# An antibody Fv against a Pseudomonas cysteine hydrolase

The binder covers a mixed surface on a Pseudomonas cysteine hydrolase, shown here as what may be a single domain. Strands and an acidic loop lie beside a helix bearing charged and aromatic side chains, with another loop just beyond it.

Target: MTSYALTGAVIDDEGVTTIINEFTTSAARAAEWIRFYTGNSFTGTLILITTDIDGIKGKRRIVLDH

Starting Fv: VH: QVQLVQSGAEVKKPGSSVKVSCKASGGNFNFYAYGWVRQAPGQGLEWMGVIEPFRRITDYPQRFQGRVTITADESTATAYMELRSLRSDDTAVYYCARGRPLNSYEYNKEYWGQGTLVTVSS VL: DIQMTQSPSSLSASVGDRVTITCRASDMINDNLNWYQHKPGEAPKLLIYSASSLNTGVPSRFSGSGSGTDFTLTINNLQPEDFATYYCQQIYSTPLSFGGGTKVEIK

A model of the two together, with the target as the first chain:
């Protein structure tokens, strides 16, 4: 079973910092997260960690700049 | 300059349903929380439920169990509240409100719609 | 579910008075409490968030205090425009319940 964790901090369109800490076992859901944050008005940095039974399989750094 | 614009007043018969819309201006629609509050004549404010579209969270008071559904449509930046099996004591002004995400540590910056009168009469 | 008990249910006061409205939560909510002003024909207006923080554009004669379960809204130097009904709301856990309201009548 593969799991996805999204962590980091974003500054939203109201200028407020929000700490992000989300988890799913759905690849489609994880893709929705990435589309949402990259397709909207945020700044900050997120890390997507992909893990399966054998351990961490990936870390993807996502830089948001509006 | 976030604005919430609600659909117009409705007159309904008992047993029917009503669906009130709340169109939000501004970006990041799915990120925020959208709550619904009503006030019946001579009564206080009553919280009806909330949706946070991005986190796929909805919640409702038990008193509305099975009768209320709150939804959101990102493509139109619109939240909806549907109340089914209407009774005369559901006559009220219904407000939508946008607030910070429910897991936020900051609770300022709240926006309200203008209200929608729903009258339920035979 | 967290119940919010607000008192008094109504009060009458004169311009210039200091009025105090209280709200008690049935369980610990720390500082997760909002105060609203509601006038007929208008949407509710957020006055105080996080129990004691004054919202933008709200006159400094409004103040909030308390934490845990017992909270107070104070209006100093009451003005004619302060005639309204005031509500507390807990935002600690859903359902995000309101108090029963306090109607302030100015005489």
């Amino acid at each position: 079973m593969t799991s996805y964790a999204l962590t980091g901090a974003v500054i939203d369109d109201e200028g407020v910092t929000t700490i992000i800490n989300e988890f799913t076992t759905s690849a489609a859901r994880a893709a929705e997260w990435i589309r949402f944050y990259t397709g909207n008005s945020f700044t900050g940095t997120l890390i997507l960690i992909t893990t399966d039974i054998d351990g961490i399989k990936g870390k993807r750094r996502i830089v948001l700049d509006h | 300059q976030v604005q919430l614009v609600q659909s117009g007043a409705e007159v309904k018969k008992p047993g029917s349903s009503v669906k009130v819309s709340c169109k939000a201006s501004g970006g990041n629609f799915n990120f925020y929380a959208y709550g619904w509050v009503r006030q019946a004549p001579g009564q206080g404010l009553e919280w009806m439920g909330v949706i946070e579209p991005f986190r796929r969270i909805t919640d409702y008071p038990q008193r509305f169990q099975g009768r209320v559904t709150i939804t959101a449509d990102e493509s139109t930046a619109t939240a909806y509240m549907e109340l089914r099996s209407l009774r005369s004591d559901d006559t009220a002004v219904y407000y939508c409100a946008r607030g910070r995400p429910l897991n936020s540590y900051e609770y300022n910056k709240e926006y309200w719609g203008q209200g929608t009168l729903v009258t339920v009469s035979s | 579910d967290i119940q919010m008990t607000q008192s008094p249910s109504s009060l009458s006061a004169s311009v210039g008075d200091r009025v105090t409205i209280t709200c008690r939560a049935s369980d610990m909510i720390n500082d997760n409490l909002n105060w609203y002003q509601h006038k007929p024909g208008e949407a509710p207006k957020l006055l105080i968030y996080s129990a004691s923080s004054l919202n933008t554009g709200v006159p400094s004669r409004f103040s909030g205090s308390g934490s845990g379960t017992d909270f107070t809204l104070t209006i100093n130097n009451l003005q004619p425009e302060d005639f309204a009904t005031y509500y507390c709301q807990q935002i600690y856990s859903t359902p995000l319940s309101f108090g029963g309201g306090t109607k302030v009548e100015i005489k």

Every structure and binding effect described here is computed, not measured. Numbering runs sequentially along each chain. Binder residues carry VH or VL, and unprefixed residues belong to the target. Each trial is compared with the parent sequence, the best design up to that point.

## The helix face and the acidic loop

The first trial is VH R56Y: predicted binding holds about steady, and the parent sequence stays. In CDR-H2, the arginine makes a salt bridge with E32 but sits close to the like-charged R29. Tyrosine lies against R29 and hydrogen-bonds to E32, so losing an attraction and a repulsion together may roughly cancel.

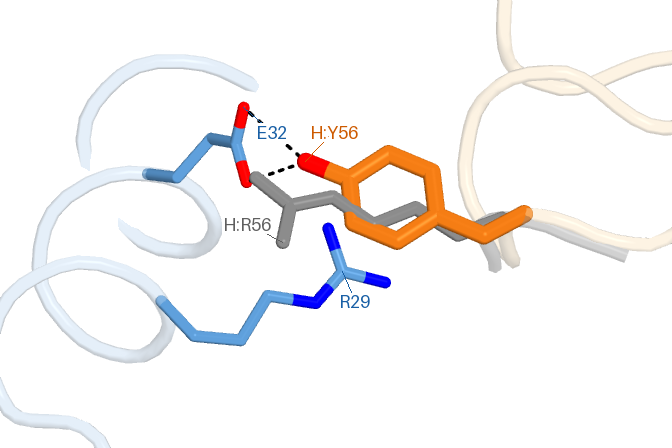
VH R56Y beside R29 and E32, with the old side chain gray, the new one orange and target residues blue. Dashes in these pictures mark polar contacts in a single prediction; the text follows the consensus of the predictions, so the two can differ.

VH F31W, in CDR-H1, renders the binder stickier toward the target in the prediction and is carried forward. Phenylalanine touches D12, T18, F36 and F42. The larger indole keeps these, reaches V10 and Y37, and hydrogen-bonds to D12. This fuller fit between strands and helix apparently outweighs the loss of the VH R55 salt bridge to E22 and the VH R100 hydrogen bond to T18.

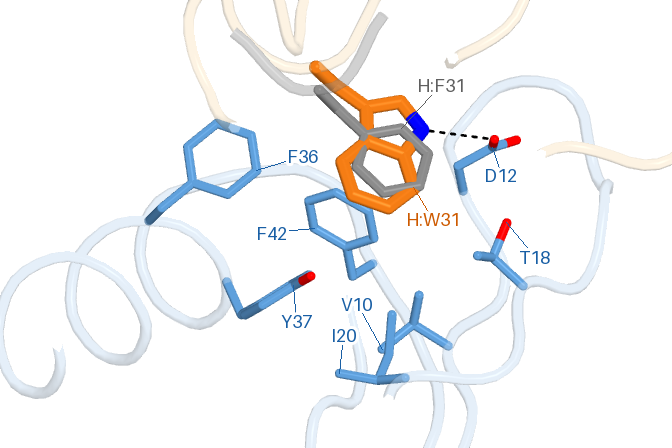
VH F31W among V10, D12, T18, I20, F36, Y37 and F42.

If the binder takes on VH Y32M, its complex is expected to form far less readily, so tyrosine stays. Its ring rests against D13 and E14, with a hydrogen bond to D13, whereas methionine finds no lasting contact. VH N28 also loses its hydrogen bonds to D13 and S41, suggesting that the tyrosine helps position CDR-H1. New links from VH R55 to E22 and VH S104 to T18 do not compensate.

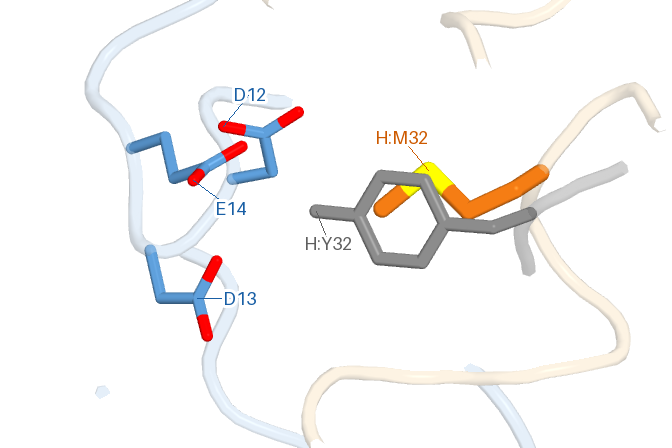
VH Y32M beside D12, D13 and E14.

Next comes VH N103D in CDR-H3: computed binding is essentially level, and the mutation is not kept. Neither side chain holds a contact with the target, which may be why the added charge matters little.

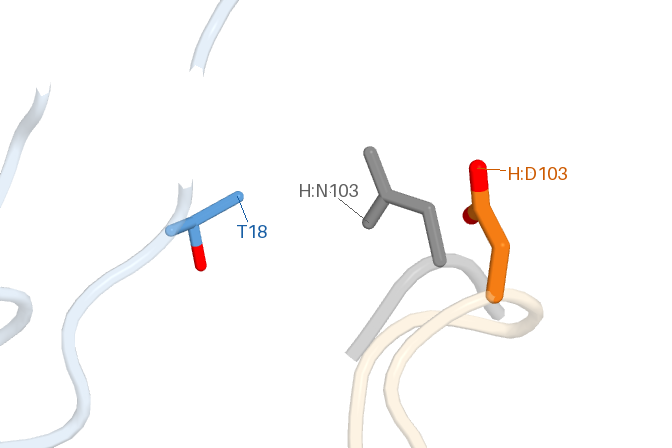
VH N103D near T18.

VH F54G leaves the modelled binder less sticky and is dropped. Phenylalanine nestles against W33, F36 and Y37 while its backbone hydrogen-bonds to R29. Glycine only grazes F36, and VH N28 packs less against D13. The likely cost is lost hydrophobic cover on the helix, perhaps with a looser CDR-H2.

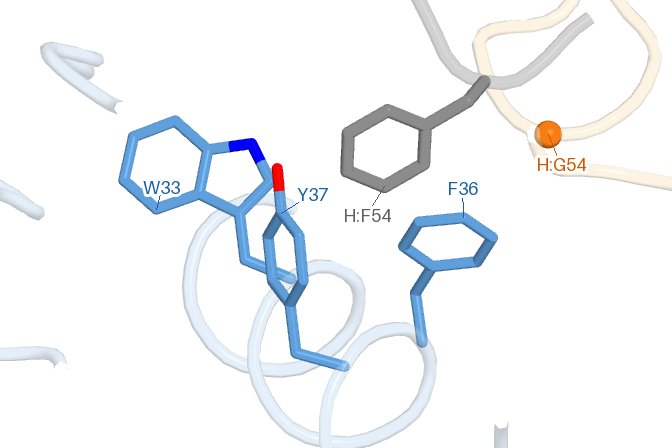
VH F54G facing W33, F36 and Y37.

With VH N28H/F54S/R56S/Y111D, the complex is predicted to form far less readily, and the parent sequence stands. The original residues span the site: VH N28 on D13 and the N40 to F42 loop, VH F54 and VH R56 on the helix, and VH Y111 on E14. The variant cannot be placed reliably, so its contacts are unknown. Small serines on the helix and an aspartate near E14 are plausible liabilities, but no single mutation can be blamed.

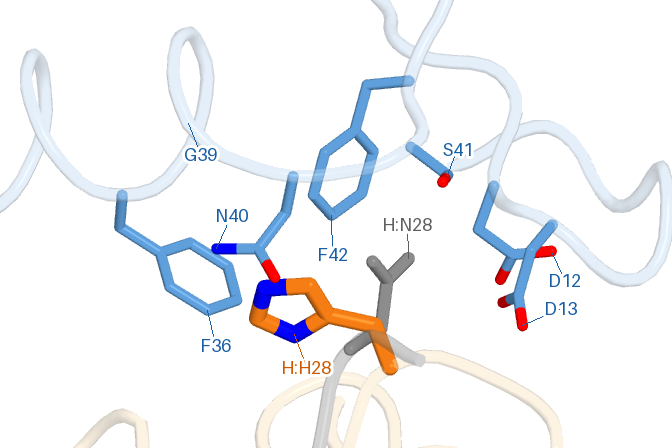
VH N28H, with the variant overlaid on the parent's pose, near D13, F36, N40, S41 and F42.

## Around the CDR1 loops

Now take VH N28I: predicted binding improves, and isoleucine joins the parent sequence. Asparagine hydrogen-bonds to D13 and the S41 backbone. Isoleucine gives up those bonds, remains against D13, N40 and F42, and adds F36. A branched hydrocarbon probably suits these phenylalanines better than an amide, which is costly to strip of water.

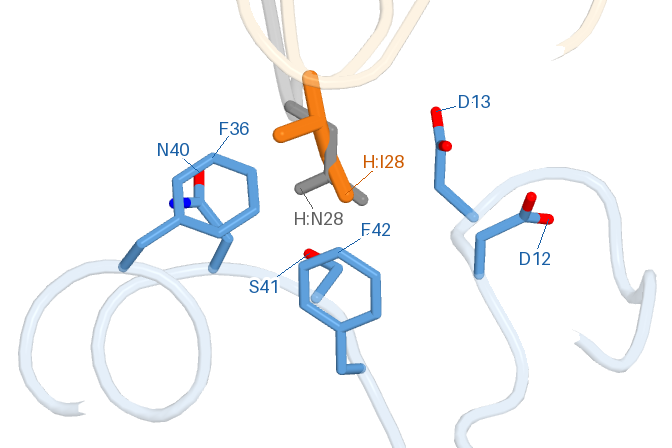
VH N28I among D13, F36, N40, S41 and F42.

VL D31N, in CDR-L1, makes the binder neither noticeably more nor less sticky in the model and is left behind. Neither aspartate nor asparagine steadily engages the target from here.

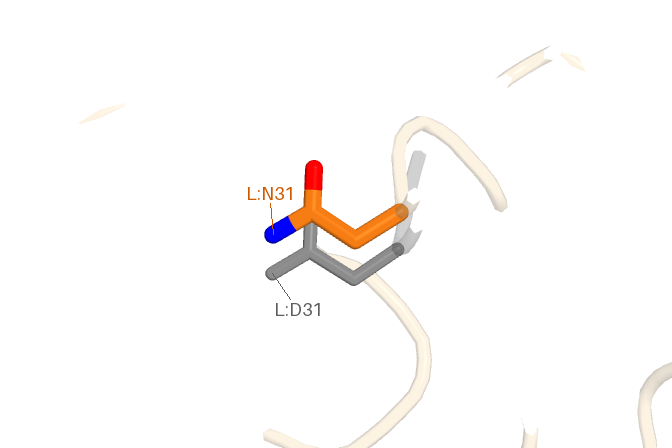
VL D31N, with no target residue near enough to draw.

If VH Y32R is introduced, the complex is expected to form far less readily, and tyrosine is again retained. Arginine replaces the ring's packing and hydrogen bond with salt bridges to D12, D13 and E14. However, VH R100 loses its own bridges to D12 and E14, along with its contact with V16. The new charge seems to compete for carboxylates that already have a partner, and, like methionine, it cannot supply the aromatic ring.

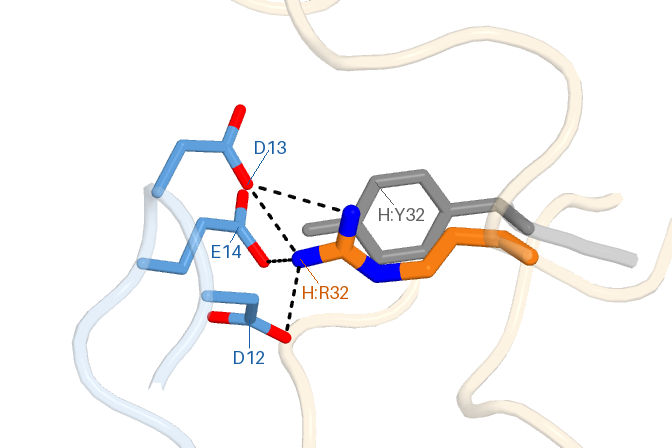
VH Y32R beside D12, D13 and E14.

## The helix and the neighbouring strands

The next trial combines VH Y34R/F54L/R56Y/S104N: computed binding improves, and the whole set is carried forward. VH position 34 has no stable target contact before or after. VH L54 keeps the backbone bond to R29 and the contact with F36, but leaves W33 and Y37. VH Y56 lies against R29 and E32, trading the E32 salt bridge for a hydrogen bond. Where VH S104 only brushed V16, asparagine hydrogen-bonds to T18 and the T17 backbone.

Elsewhere, VH W31 reaches I20, the VH I28 backbone bonds to D13, and VH Y107 bonds to D12. VH R100 loses its salt bridges, and VH Y32 leaves E14. The new strand bonds are an attractive explanation, since VH R56Y alone was neutral, but no trial isolates them.

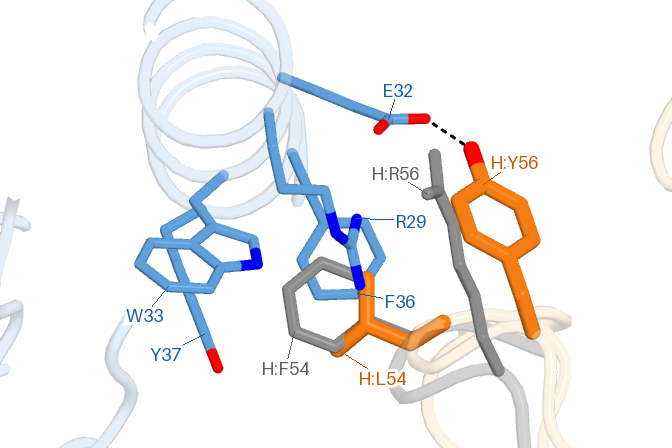
VH F54L/R56Y against R29, E32, W33, F36 and Y37.

VH R55I renders the binder far less sticky in the prediction and is rejected. Both side chains merely skim R29, so direct contacts do not explain a loss this large. VH W31 leaves I20, and VH Y107 switches from D12 to E14, hinting at a wider shift in how the binder sits.

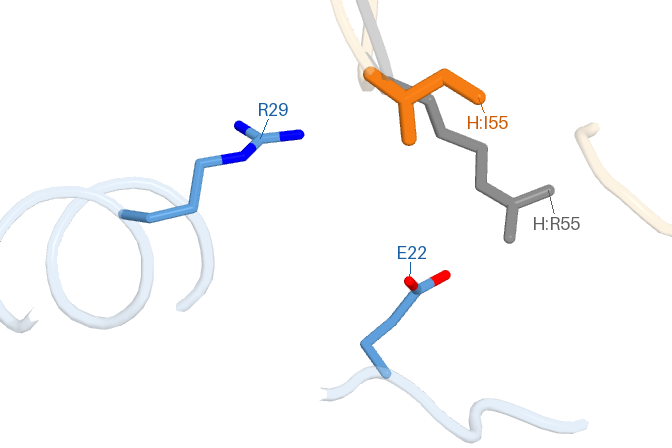
VH R55I near E22 and R29.

## The CDR-H1 and CDR-H2 contacts

With the reversion VH I28N, the complex is predicted to form less readily, so isoleucine stays. Asparagine hydrogen-bonds to D13 and the S41 backbone but lacks the F36 contact, while VH Y107 leaves D12 and V16 for E14. The preference for isoleucine thus survives a change of background.

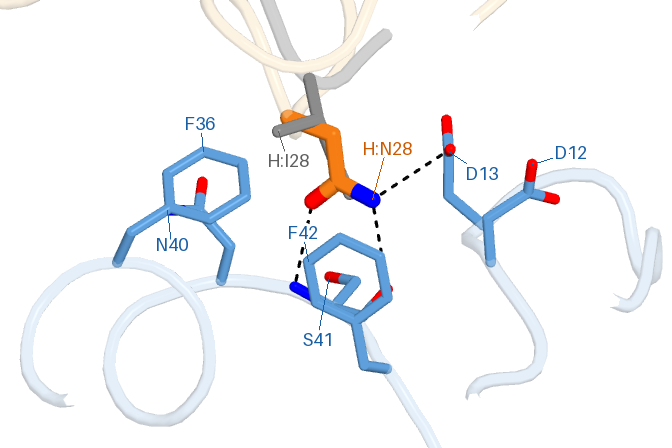
VH I28N among D13, F36, N40, S41 and F42.

Then comes the charge reversal VH R55E: modelled binding deteriorates, and arginine is kept. Glutamate turns a glancing contact with R29 into a salt bridge, but also approaches the acidic E22. That repulsion may contribute, as may the packing lost between VH W31 and I20, VH K109 and V16, and VH Y111 and E14.

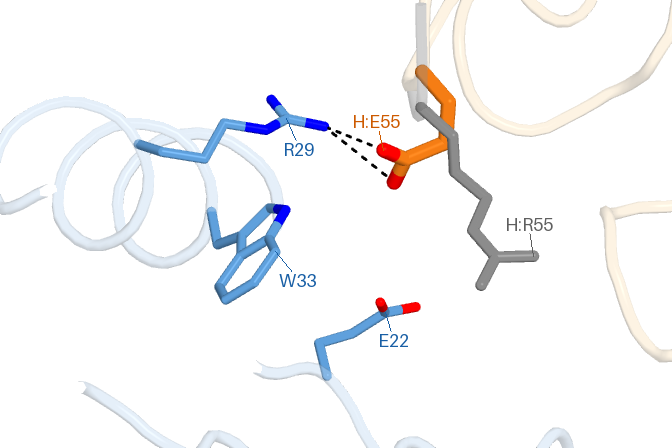
VH R55E near E22, R29 and W33.

VH I28L is computed to make the binder less sticky and is not adopted. Leucine still meets D13, N40 and F42, but loses F36, S41 and the backbone bond to D13. VH Y107 and VH Y111 also lose packing against D12 and E14, respectively. Side-chain shape appears to matter as well as hydrophobicity, since both leucine and asparagine miss F36.

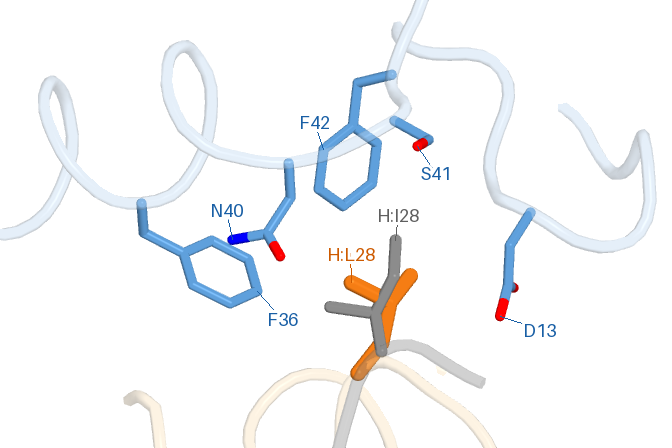
VH I28L among D13, F36, N40, S41 and F42.

If the binder acquires VH Y56H, the complex is expected to form about as readily, and the parent sequence is unchanged. Histidine keeps the hydrogen bond to E32 without tyrosine's packing against R29 and E32, which suggests that this packing adds little.

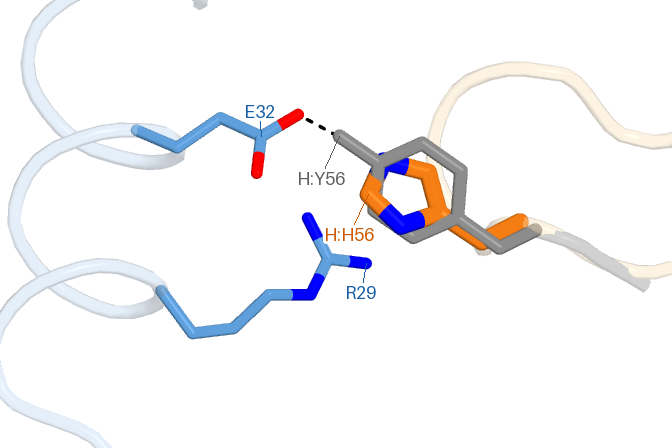
VH Y56H beside R29 and E32.

Consider VH R55Y: predicted binding weakens, and the mutation is set aside. Where arginine only brushes R29, tyrosine rests on E22 and hydrogen-bonds to it, but VH Y107 trades D12 and V16 for E14. Every replacement tried here removes a positive charge and disturbs contacts elsewhere, so arginine may act through longer-range electrostatics or loop conformation.

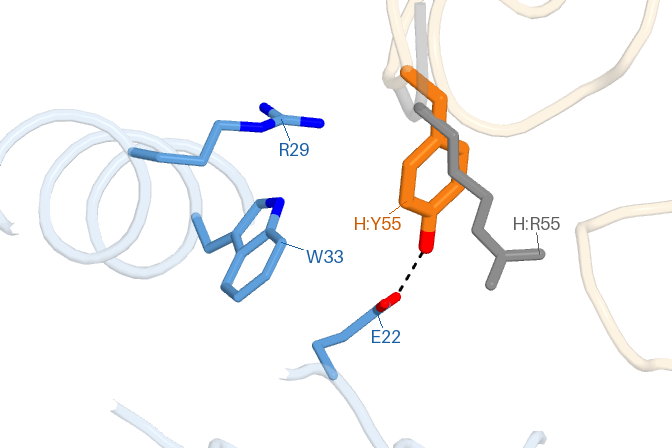
VH R55Y near E22, R29 and W33.

## CDR-H3 along the strands

VH K109A leaves the modelled binder less sticky, so lysine remains. Its long side chain lies against E14 and V16, whereas alanine makes no persistent contact. VH R100 picks up both residues, but VH N104 loses its bonds to T17 and T18, and VH Y107 its bond to D12. Lysine may therefore help hold CDR-H3 in register.

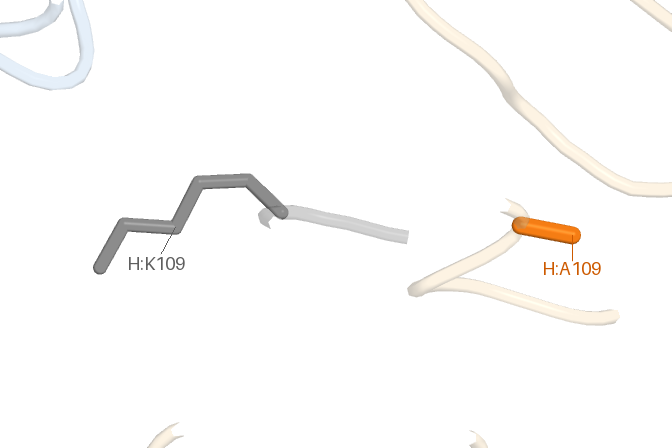
VH K109A, with the old binder overlaid on the new pose and no target residue near enough to draw.

## The whole interface

The best design carries VH N28I/F31W/Y34R/F54L/R56Y/S104N, with VL unchanged. It is predicted to bind far better than the start, through a confidently modelled interface made by VH.

Final Fv: VH: QVQLVQSGAEVKKPGSSVKVSCKASGGIFNWYARGWVRQAPGQGLEWMGVIEPLRYITDYPQRFQGRVTITADESTATAYMELRSLRSDDTAVYYCARGRPLNNYEYNKEYWGQGTLVTVSS VL: DIQMTQSPSSLSASVGDRVTITCRASDMINDNLNWYQHKPGEAPKLLIYSASSLNTGVPSRFSGSGSGTDFTLTINNLQPEDFATYYCQQIYSTPLSFGGGTKVEIK

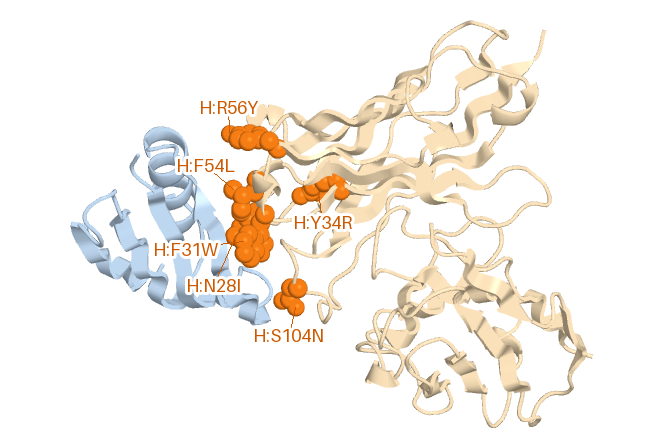
The final complex, with the target pale blue, the binder pale orange and side chains that differ from the start as orange spheres.

The predictions favor close hydrophobic packing around F36 and F42: tryptophan at VH 31, beta-branched isoleucine at VH 28, and a substantial nonpolar side chain at VH 54. At VH 56, arginine, tyrosine and histidine each engage E32 and serve similarly. The acidic stretch from D12 to E14 is met by hydrogen-bonding tyrosines at VH 32, 107 and 111, supported by VH R98 and VH K109. An amide at VH 104 fits T17 and T18, although its separate contribution is untested.

The predictions also favor keeping VH R55, despite its slight contact. They argue against asparagine or leucine at VH 28, glycine at VH 54, alanine at VH 109, and replacing VH Y32, even with a charge that complements the acidic loop. A new salt bridge or hydrogen bond on this surface has to be weighed against the contacts lost elsewhere.